Design review: a minibinder against a nuclear transport factor 2 family protein

The target is a nuclear transport factor 2 family protein from Chloroflexota, possibly a single domain of it. Its site combines an exposed strand, a hydrophobic patch bordered by arginine, and a cluster of glutamates.

Target sequence: MSTIRRPLVSMLLTLAMASSAACGGGESEAPPPAPPAGPIEPGEAEIAAYLSERTMELWVVYNRYHLQGLRAFYEESYWLEEEEELRRNMAPFESRGITFTAEETSPPRQIEPGKWELKHKVSFSGGSLNMRFIYERFDGEWLLTHAETD

Starting binder, 86 residues: MAANDRPLELSLTYDPATGEIIMDVDGFVARRPVADLVTDAAFKAAAREFLEDAFKENDRDDPETLELFIRFFLFRQRKIMRRLRQ

Predicted structure:
């Protein structure tokens, strides 16, 4: 019995060939446009769907009160600014067993190149808050640079 | 759903044009000069007074939620004060 990796290598070579062959895309706009060749960047709808889902994941982590799990959502310098206050703010809710329920009230939208905003209404027993989230892209990752009440 | 059961919406903001802290619960609003609220003790006293009035206005008697609102207000106030010192 042997381990074979040939199909994966073929797929990688095919992608590379398609990518290099398609660098001239956009020239065939006349009478029928050429199909795009090569890798396609995520569109705005795909980014918006990702950020919506990502921010709901944030609430799953927050509801488990796993402080270090929240770090993965934050840009590093912003995390260093916010970590102590997050820890202090979480403690009284954790001790009372509070569960937060989030509803997206403003879907993700690009407010500047590479900078996306969304909003949640966050409810707990007796109260609610309106929250604003801003994501920016760092080394291929979308990370929070703002996560505060409005 | 009965009005007494719905979550009260809260916010705490700073108005740089007037130098005031704005406390808001479901449109019940108070404004206080930030200069009167510099210490945590002064802020907590003002926030408790406001929130007690806001809960009464909304027919709410929920001391646990009141304490949570005070802690949220204190968290926001500390962030506002940190930014003003810079």
């Amino acid at each position: 019995m042997s381990t074979i990796r040939r199909p994966l290598v073929s797929m990688l070579l095919t992608l590379a060939m398609a990518s290099s062959a398609a660098c001239g895309g956009g020239e065939s706009e006349a009478p029928p446009p050429a199909p795009p060749a090569g890798p396609i960047e995520p569109g705005e709808a795909e980014i918006a769907a990702y950020l919506s889902e990502r921010t709901m994941e944030l609430w799953v982590v927050y509801n488990r009160y796993h402080l270090q799990g929240l770090r993965a959502f934050y840009e590093e310098s912003y995390w260093l600014e916010e970590e102590e206050e997050l820890r202090r703010n979480m403690a009284p809710f954790e001790s009372r067993g509070i569960t937060f329920t989030a509803e997206e009230t403003s879907p993700p939208r690009q407010i500047e190149p590479g900078k996306w905003e969304l909003k949640h209404k966050v409810s707990f027993s007796g109260g609610s808050l309106n929250m604003r989230f801003i994501y920016e892209r760092f080394d291929g990752e979308w990370l929070l640079t703002h996560a505060e009440t409005d | 759903m009965a009005a007494n059961d719905r979550p009260l919406e809260l916010s705490l903001t700073y108005d740089p044009a007037t130098g005031e802290i704005i406390m808001d619960v479901d449109g019940f609003v108070a404004r206080r000069p930030v200069a009167d609220l510099v210490t945590d003790a002064a802020f907590k006293a003002a926030a408790r007074e406001f929130l007690e009035d806001a809960f009464k206005e909304n027919d709410r008697d929920d001391p646990e939620t009141l304490e949570l609102f005070i802690r949220f207000f204190l968290f926001r106030q500390r962030k506002i004060m940190r930014r003003l010192r810079q």

The binder's first strand pairs with the target backbone at Gly126 and Ser128. Its second helix covers target Phe93, Phe124 and Leu129, then reaches target Glu82, Glu85 and Glu148. All structures and binding effects here are predicted by computation, not measured in a laboratory.

Each mutant is made from and compared with the baseline, the best design so far. Residues belong to the binder unless marked as the target's.

1. Pro7 to His changes a loop residue resting on target Gly127, and Leu8 to Thr changes a strand residue whose backbone pairs with target Gly126 and Ser128. The pair is predicted to destabilize the complex greatly. No reliable binding arrangement emerges, possibly because these residues help position the strand.

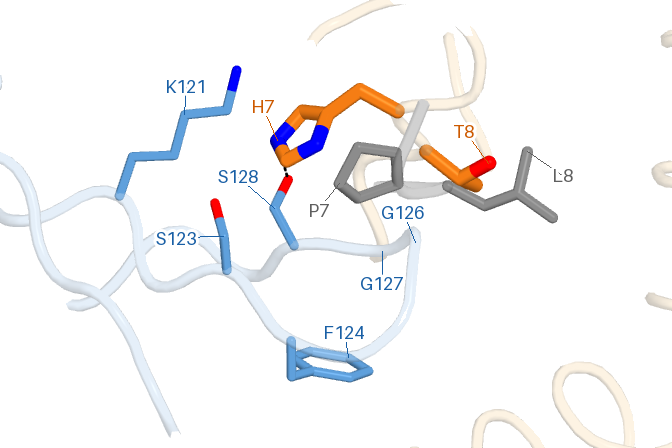
Pro7 to His and Leu8 to Thr near target Gly126, Gly127 and Ser128, with old side chains gray, new ones orange and target residues blue. Each close-up shows one of several predicted models, with close polar atoms joined by dashes; only those that persist from model to model count as bonds in the text.

2. Leu68 to Asn replaces a second-helix contact with target Phe93, Arg96 and Phe124, while Glu52 to Arg and Met81 to Val lie off the interface. The modelled interaction is essentially unchanged, and the baseline stays. Asn68 hydrogen-bonds to target Arg96 and touches target Ile98, perhaps offsetting the lost aromatic contacts.

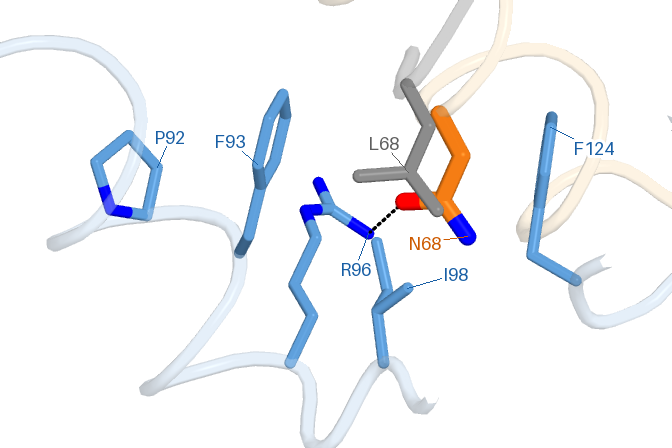
Leu68 to Asn beside target Phe93, Arg96 and Ile98.

3. Glu9 to Trp, Leu10 to Tyr and Thr65 to Ile alter a hydrogen bond to target Asn130 and packing against target Leu129 and Gly126, respectively. The modelled interaction gets much weaker. The binder shifts, Trp9 only grazes the target, Tyr10 turns to target Gly126 and Gly127, and Leu8 loses its bond to target Gly126. The bulky rings probably disturb strand pairing.

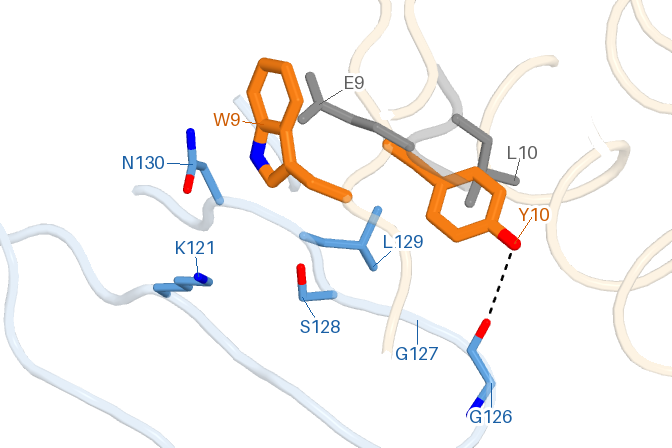
Leu10 to Tyr and Glu9 to Trp along target Gly126 through Asn130.

4. Leu8 to Ser changes a backbone-paired strand residue, and Thr13 to Asn one that brushes target Asp150. This mutant is predicted to destabilize the complex. Both positions keep their contacts, which leaves the result unexplained, though serine and asparagine may support a strand less well.

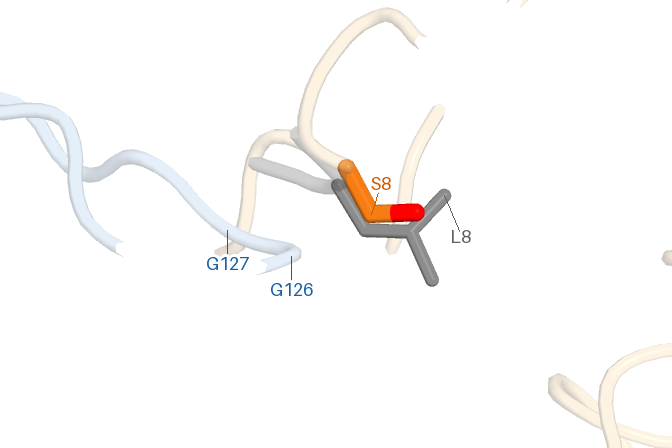
Leu8 to Ser beside target Gly126 and Gly127.

5. Glu9 to Asp shortens the partner of target Asn130, while Arg76 to His replaces a helix residue bonded to target Glu148 and Thr149. The modelled interaction weakens. Asp9 bonds to target Ser128 instead, and His76 keeps target Thr149 but loses the salt bridge. Shorter reach at either position could be responsible.

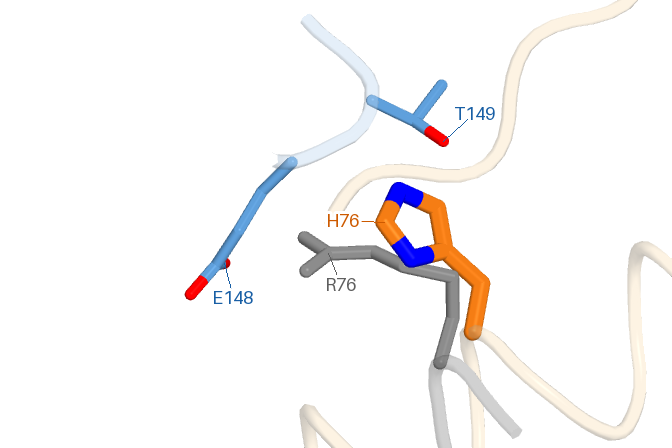
Arg76 to His near target Glu148 and Thr149.

6. Arg82 to Lys changes a residue salt-bridged to target Glu82 and Glu85, Arg60 to Gln one skimming target Gly126, and Ala41 to Glu one outside the interface. Predicted stability stays about level, and none is kept. Lys82 trades the bridges for a backbone hydrogen bond with target Glu81, suggesting that they are replaceable.

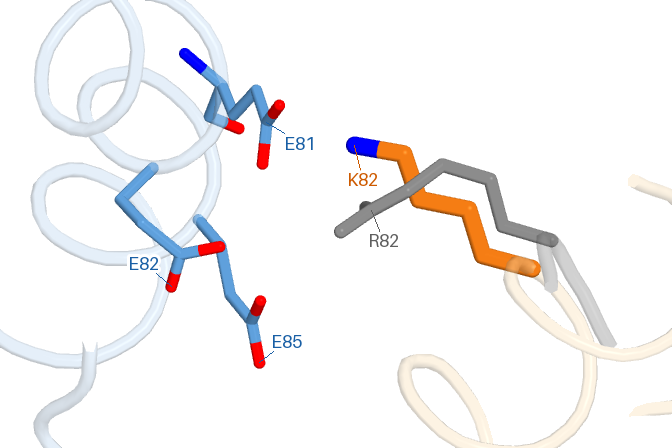
Arg82 to Lys near target Glu81, Glu82 and Glu85.

7. Glu9 to Trp and Leu10 to Tyr again alter contacts with target Asn130 and Leu129, now with Arg78 to Asp, which reverses a positive charge near target Arg88. A large destabilization is predicted. The binder cannot be placed with confidence; as in mutant 3, the enlarged strand residues are the likely cause.

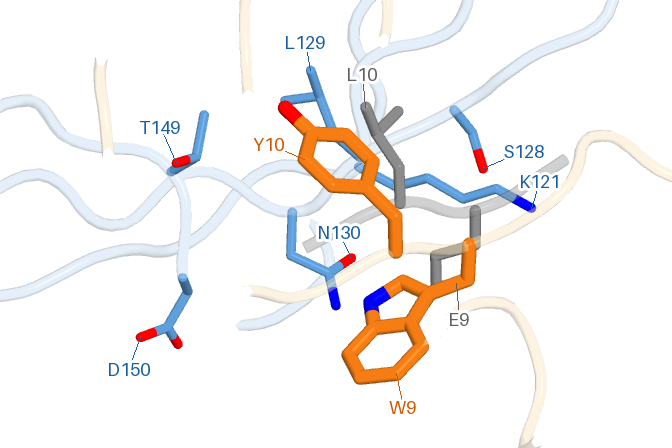
Leu10 to Tyr and Glu9 to Trp with target Ser128, Leu129 and Asn130.

8. Leu10 to Met changes the strand residue against target Leu129, and Arg71 to Asp changes a helix residue touching target Pro92 near the like-charged target Arg96. The modelled interaction gets stronger, and both substitutions enter the baseline. Met10 reaches target Phe124 with its backbone pairing intact, while Asp71 forms a salt bridge with target Arg96. Relief of charge repulsion plausibly contributes.

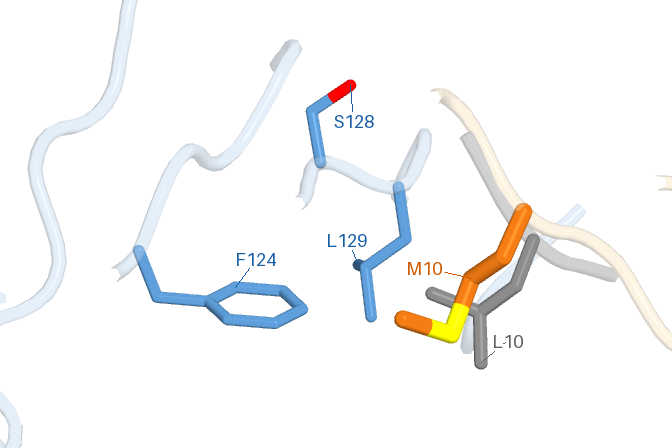
Leu10 to Met beside target Phe124, Ser128 and Leu129.

9. Glu9 to Gln neutralizes the partner of target Asn130, and Leu68 to Trp enlarges a residue nestled among target Phe93, Arg96, Ile98 and Phe124. Together they are predicted to destabilize the complex severely. Gln9 loses the hydrogen bond, and Trp68 leaves both phenylalanines for target Ser125, perhaps because it is too large.

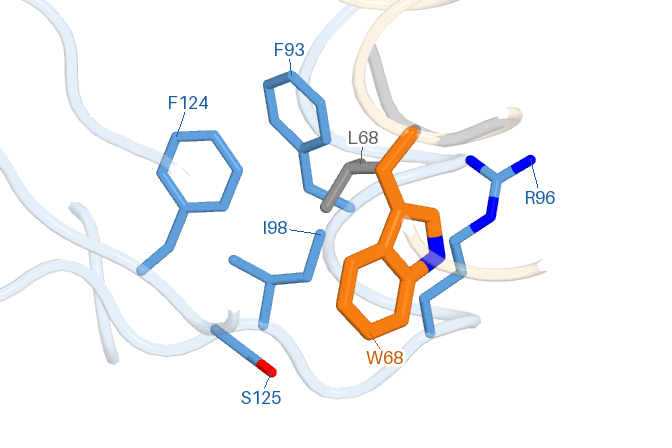
Leu68 to Trp near target Arg96, Ile98 and Ser125.

10. Met10 to Asn, Thr65 to Leu and Arg76 to His replace the partners of target Phe124, Gly126 and Glu148, respectively. The modelled interaction becomes far weaker. Leu65 still touches target Gly126, but Asn10 bonds only to target Ser128, and His76 rests on target Thr149. Losing both hydrophobic packing and a salt bridge probably matters.

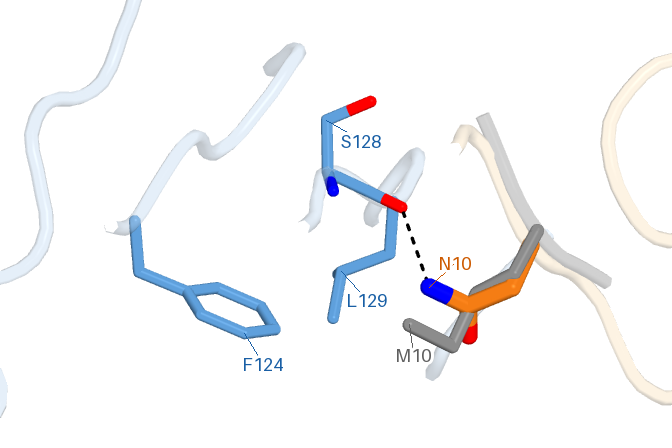
Met10 to Asn beside target Phe124, Ser128 and Leu129.

11. Met10 to Leu and Leu68 to Glu alter two contacts with the hydrophobic patch, while Arg82 to Lys alters bridges to target Glu82 and Glu85. The prediction is a less stable complex. Leu10 returns to target Leu129, Lys82 loses the bridges, and Glu68 bonds to target Ser125 without bridging to target Arg96. An unpaired charge beside the patch may be costly.

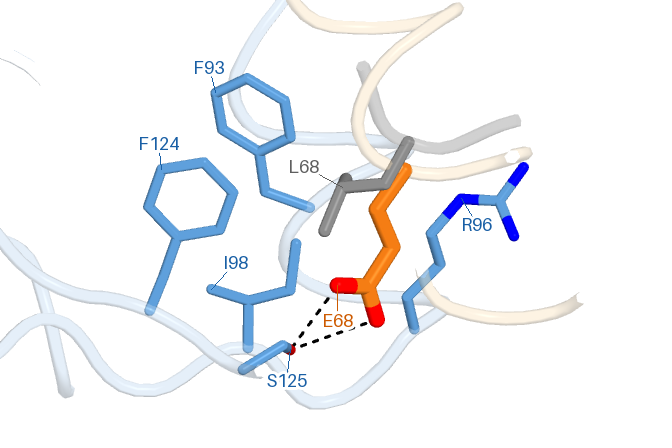
Leu68 to Glu near target Arg96, Ile98 and Ser125.

12. Leu68 to Phe sits on the hydrophobic patch, Lys79 to Arg replaces a bridge partner of target Glu82 and Glu148, and Glu64 to Ser changes a residue without lasting contact. The modelled interaction gets weaker. Phe68 keeps the same neighbours and Arg79 adds a bridge to target Glu85, so the contacts offer no clear explanation.

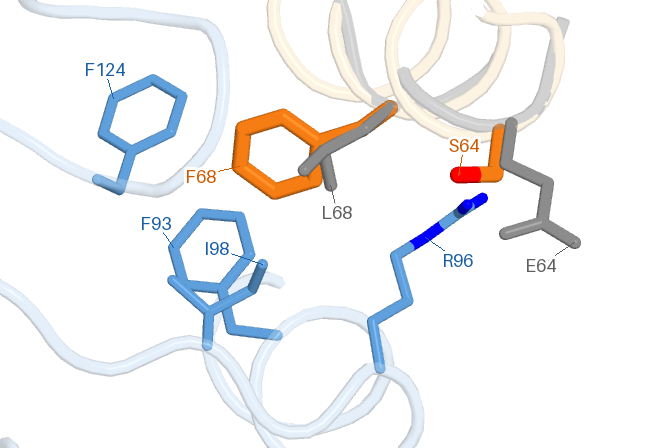
Leu68 to Phe and Glu64 to Ser near target Phe93 and Arg96, with the old binder overlaid on the new pose.

13. Glu67 to Ser changes a residue just reaching target Arg96, and Leu68 to Val trims the neighbouring contact with the patch. Predicted stability hardly moves, so the baseline stands. Ser67 hydrogen-bonds to target Arg96, possibly compensating for Val68 losing target Phe93 and Ile98.

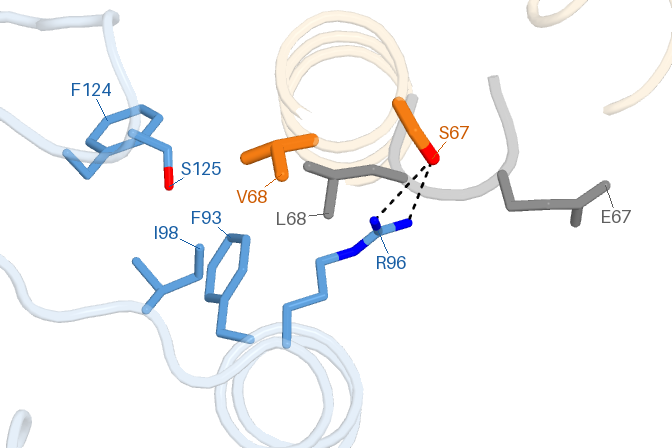
Leu68 to Val and Glu67 to Ser near target Arg96 and Phe124.

14. Met10 to Leu reverts the residue on target Phe124, and Asp71 to Gln neutralizes the partner of target Arg96. The modelled interaction is about as strong, and neither is adopted. Leu10 touches target Phe124 and Leu129, while Gln71 lies against target Pro92. This mutant differs from the start only at position 71, suggesting that removing arginine matters more than gaining methionine or the salt bridge.

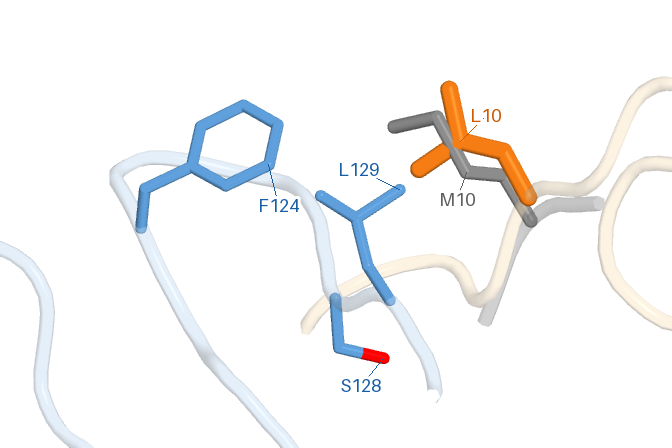
Met10 to Leu beside target Phe124, Ser128 and Leu129.

15. Thr65 to Ala shrinks the helix residue on target Gly126, Leu68 to Asn makes a patch contact polar, and Phe43 to Arg lies off the interface. The combination is predicted to stabilize the complex and becomes the baseline. Ala65 meets target Ser125, and Asn68 hydrogen-bonds to target Arg96 and Ser125. Since mutant 2 also carries Asn68 without a gain, any benefit may depend on its surroundings, such as the smaller Ala65.

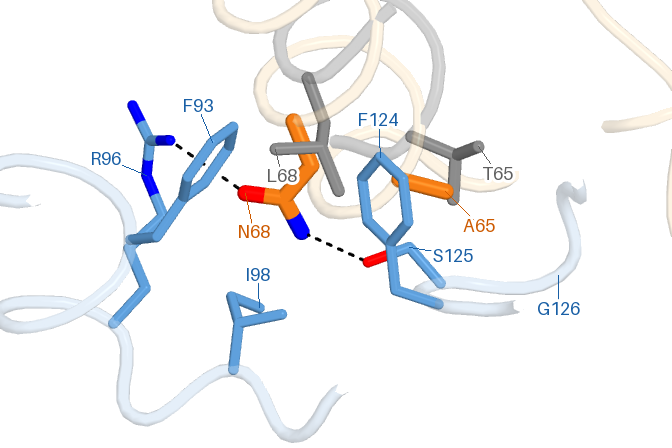
Leu68 to Asn and Thr65 to Ala near target Arg96, Ser125 and Gly126.

16. Glu9 to Lys reverses the charge facing target Asn130, Phe72 to Met replaces a ring on target Phe124, Leu129 and Thr149, and Arg83 to Trp replaces bridges to target Glu82 and Glu148. The modelled interaction weakens sharply. Met72 remains well surrounded, but Lys9 and Trp83 make only glancing contact, so their lost polar bonds are plausible causes.

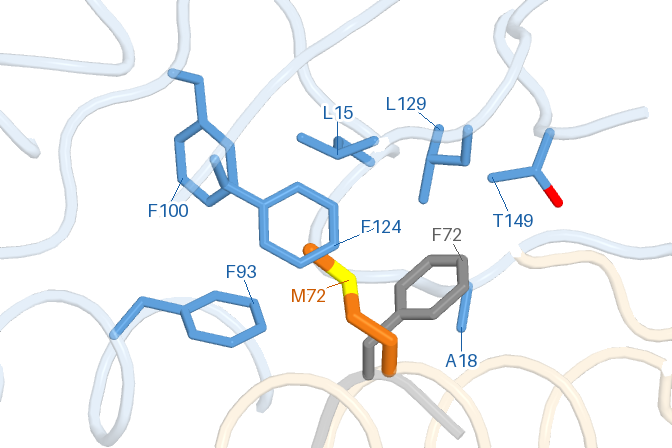
Phe72 to Met among target Phe93, Phe100, Phe124 and Leu129.

17. Leu8 to Phe alters the paired strand, Arg78 to Ile the neighbour of target Arg88, and Lys79 to Met a bridge to target Glu82. These are predicted to destabilize the complex greatly. Phe8 preserves the backbone pairing, Ile78 scarcely reaches the target, and Met79 leans on target Glu85. Removing positive charge beside the glutamates may explain part of the loss.

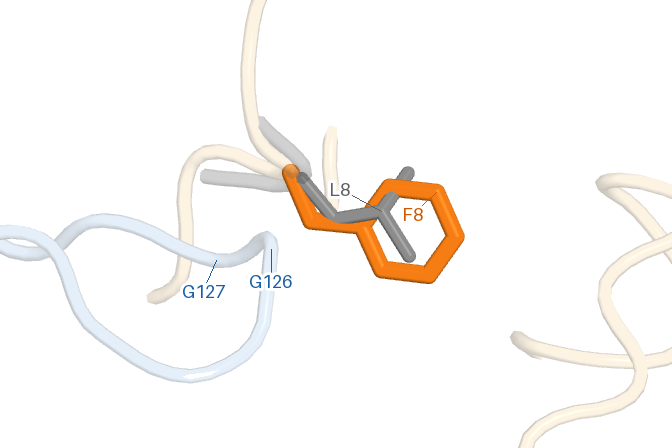
Leu8 to Phe beside target Gly126 and Gly127.

18. Met23 to Leu in the second strand and Gln77 to Ile in the second helix change residues with no persistent target contact. The modelled interaction gets much weaker. Neither new residue engages the target, yet Ala65 loses its packing and Asn68 its hydrogen bond with target Ser125. An indirect effect on the binder's shape is possible.

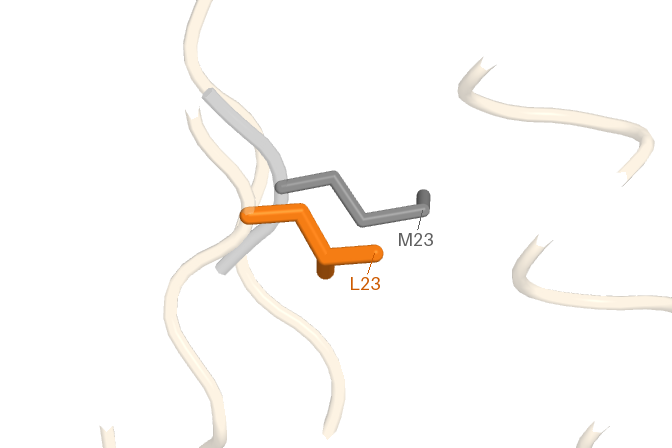
Met23 to Leu, with no target residue close enough to draw.

The best design overall is mutant 15, carrying Leu10 to Met, Phe43 to Arg, Thr65 to Ala, Leu68 to Asn and Arg71 to Asp. Its modelled interaction is much stronger than that of the starting binder, and its interface is predicted with confidence.

Final binder: MAANDRPLEMSLTYDPATGEIIMDVDGFVARRPVADLVTDAARKAAAREFLEDAFKENDRDDPEALENFIDFFLFRQRKIMRRLRQ

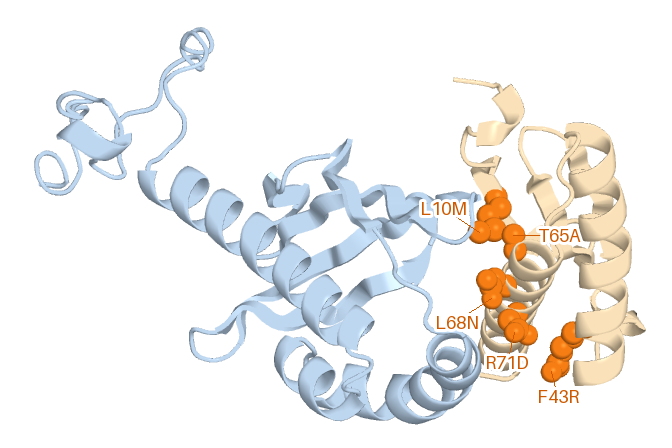
The final complex, with the target pale blue, the binder pale orange and side chains that differ from the start as orange spheres.

The predictions favor a binder strand that pairs with target Gly126 and Ser128, with Leu8 retained, Glu9 reaching target Asn130, and methionine or leucine at position 10. Every mutant altering position 8 or 9 fares worse, as do those with tyrosine or asparagine at 10. Because substitutions come in groups, these individual preferences are inferences.

Along the second helix, the favored design lays Phe69 over target Ser125 through Gly127 and Phe72 on target Phe124 and Leu129. It combines a small Ala65 with a compact, hydrogen-bonding Asn68; larger hydrophobic residues at 65, and aromatics or glutamate at 68, appear only in mutants predicted to be weaker. Position 71, beside target Arg96, does better with aspartate or glutamine than with arginine.

At the target's glutamates, the predictions favor keeping Arg76, Lys79 and Arg83, while position 82 can accept lysine in at least one setting. They also argue for care at Met23 and Gln77, where substitutions away from the target can still disturb the modelled interface.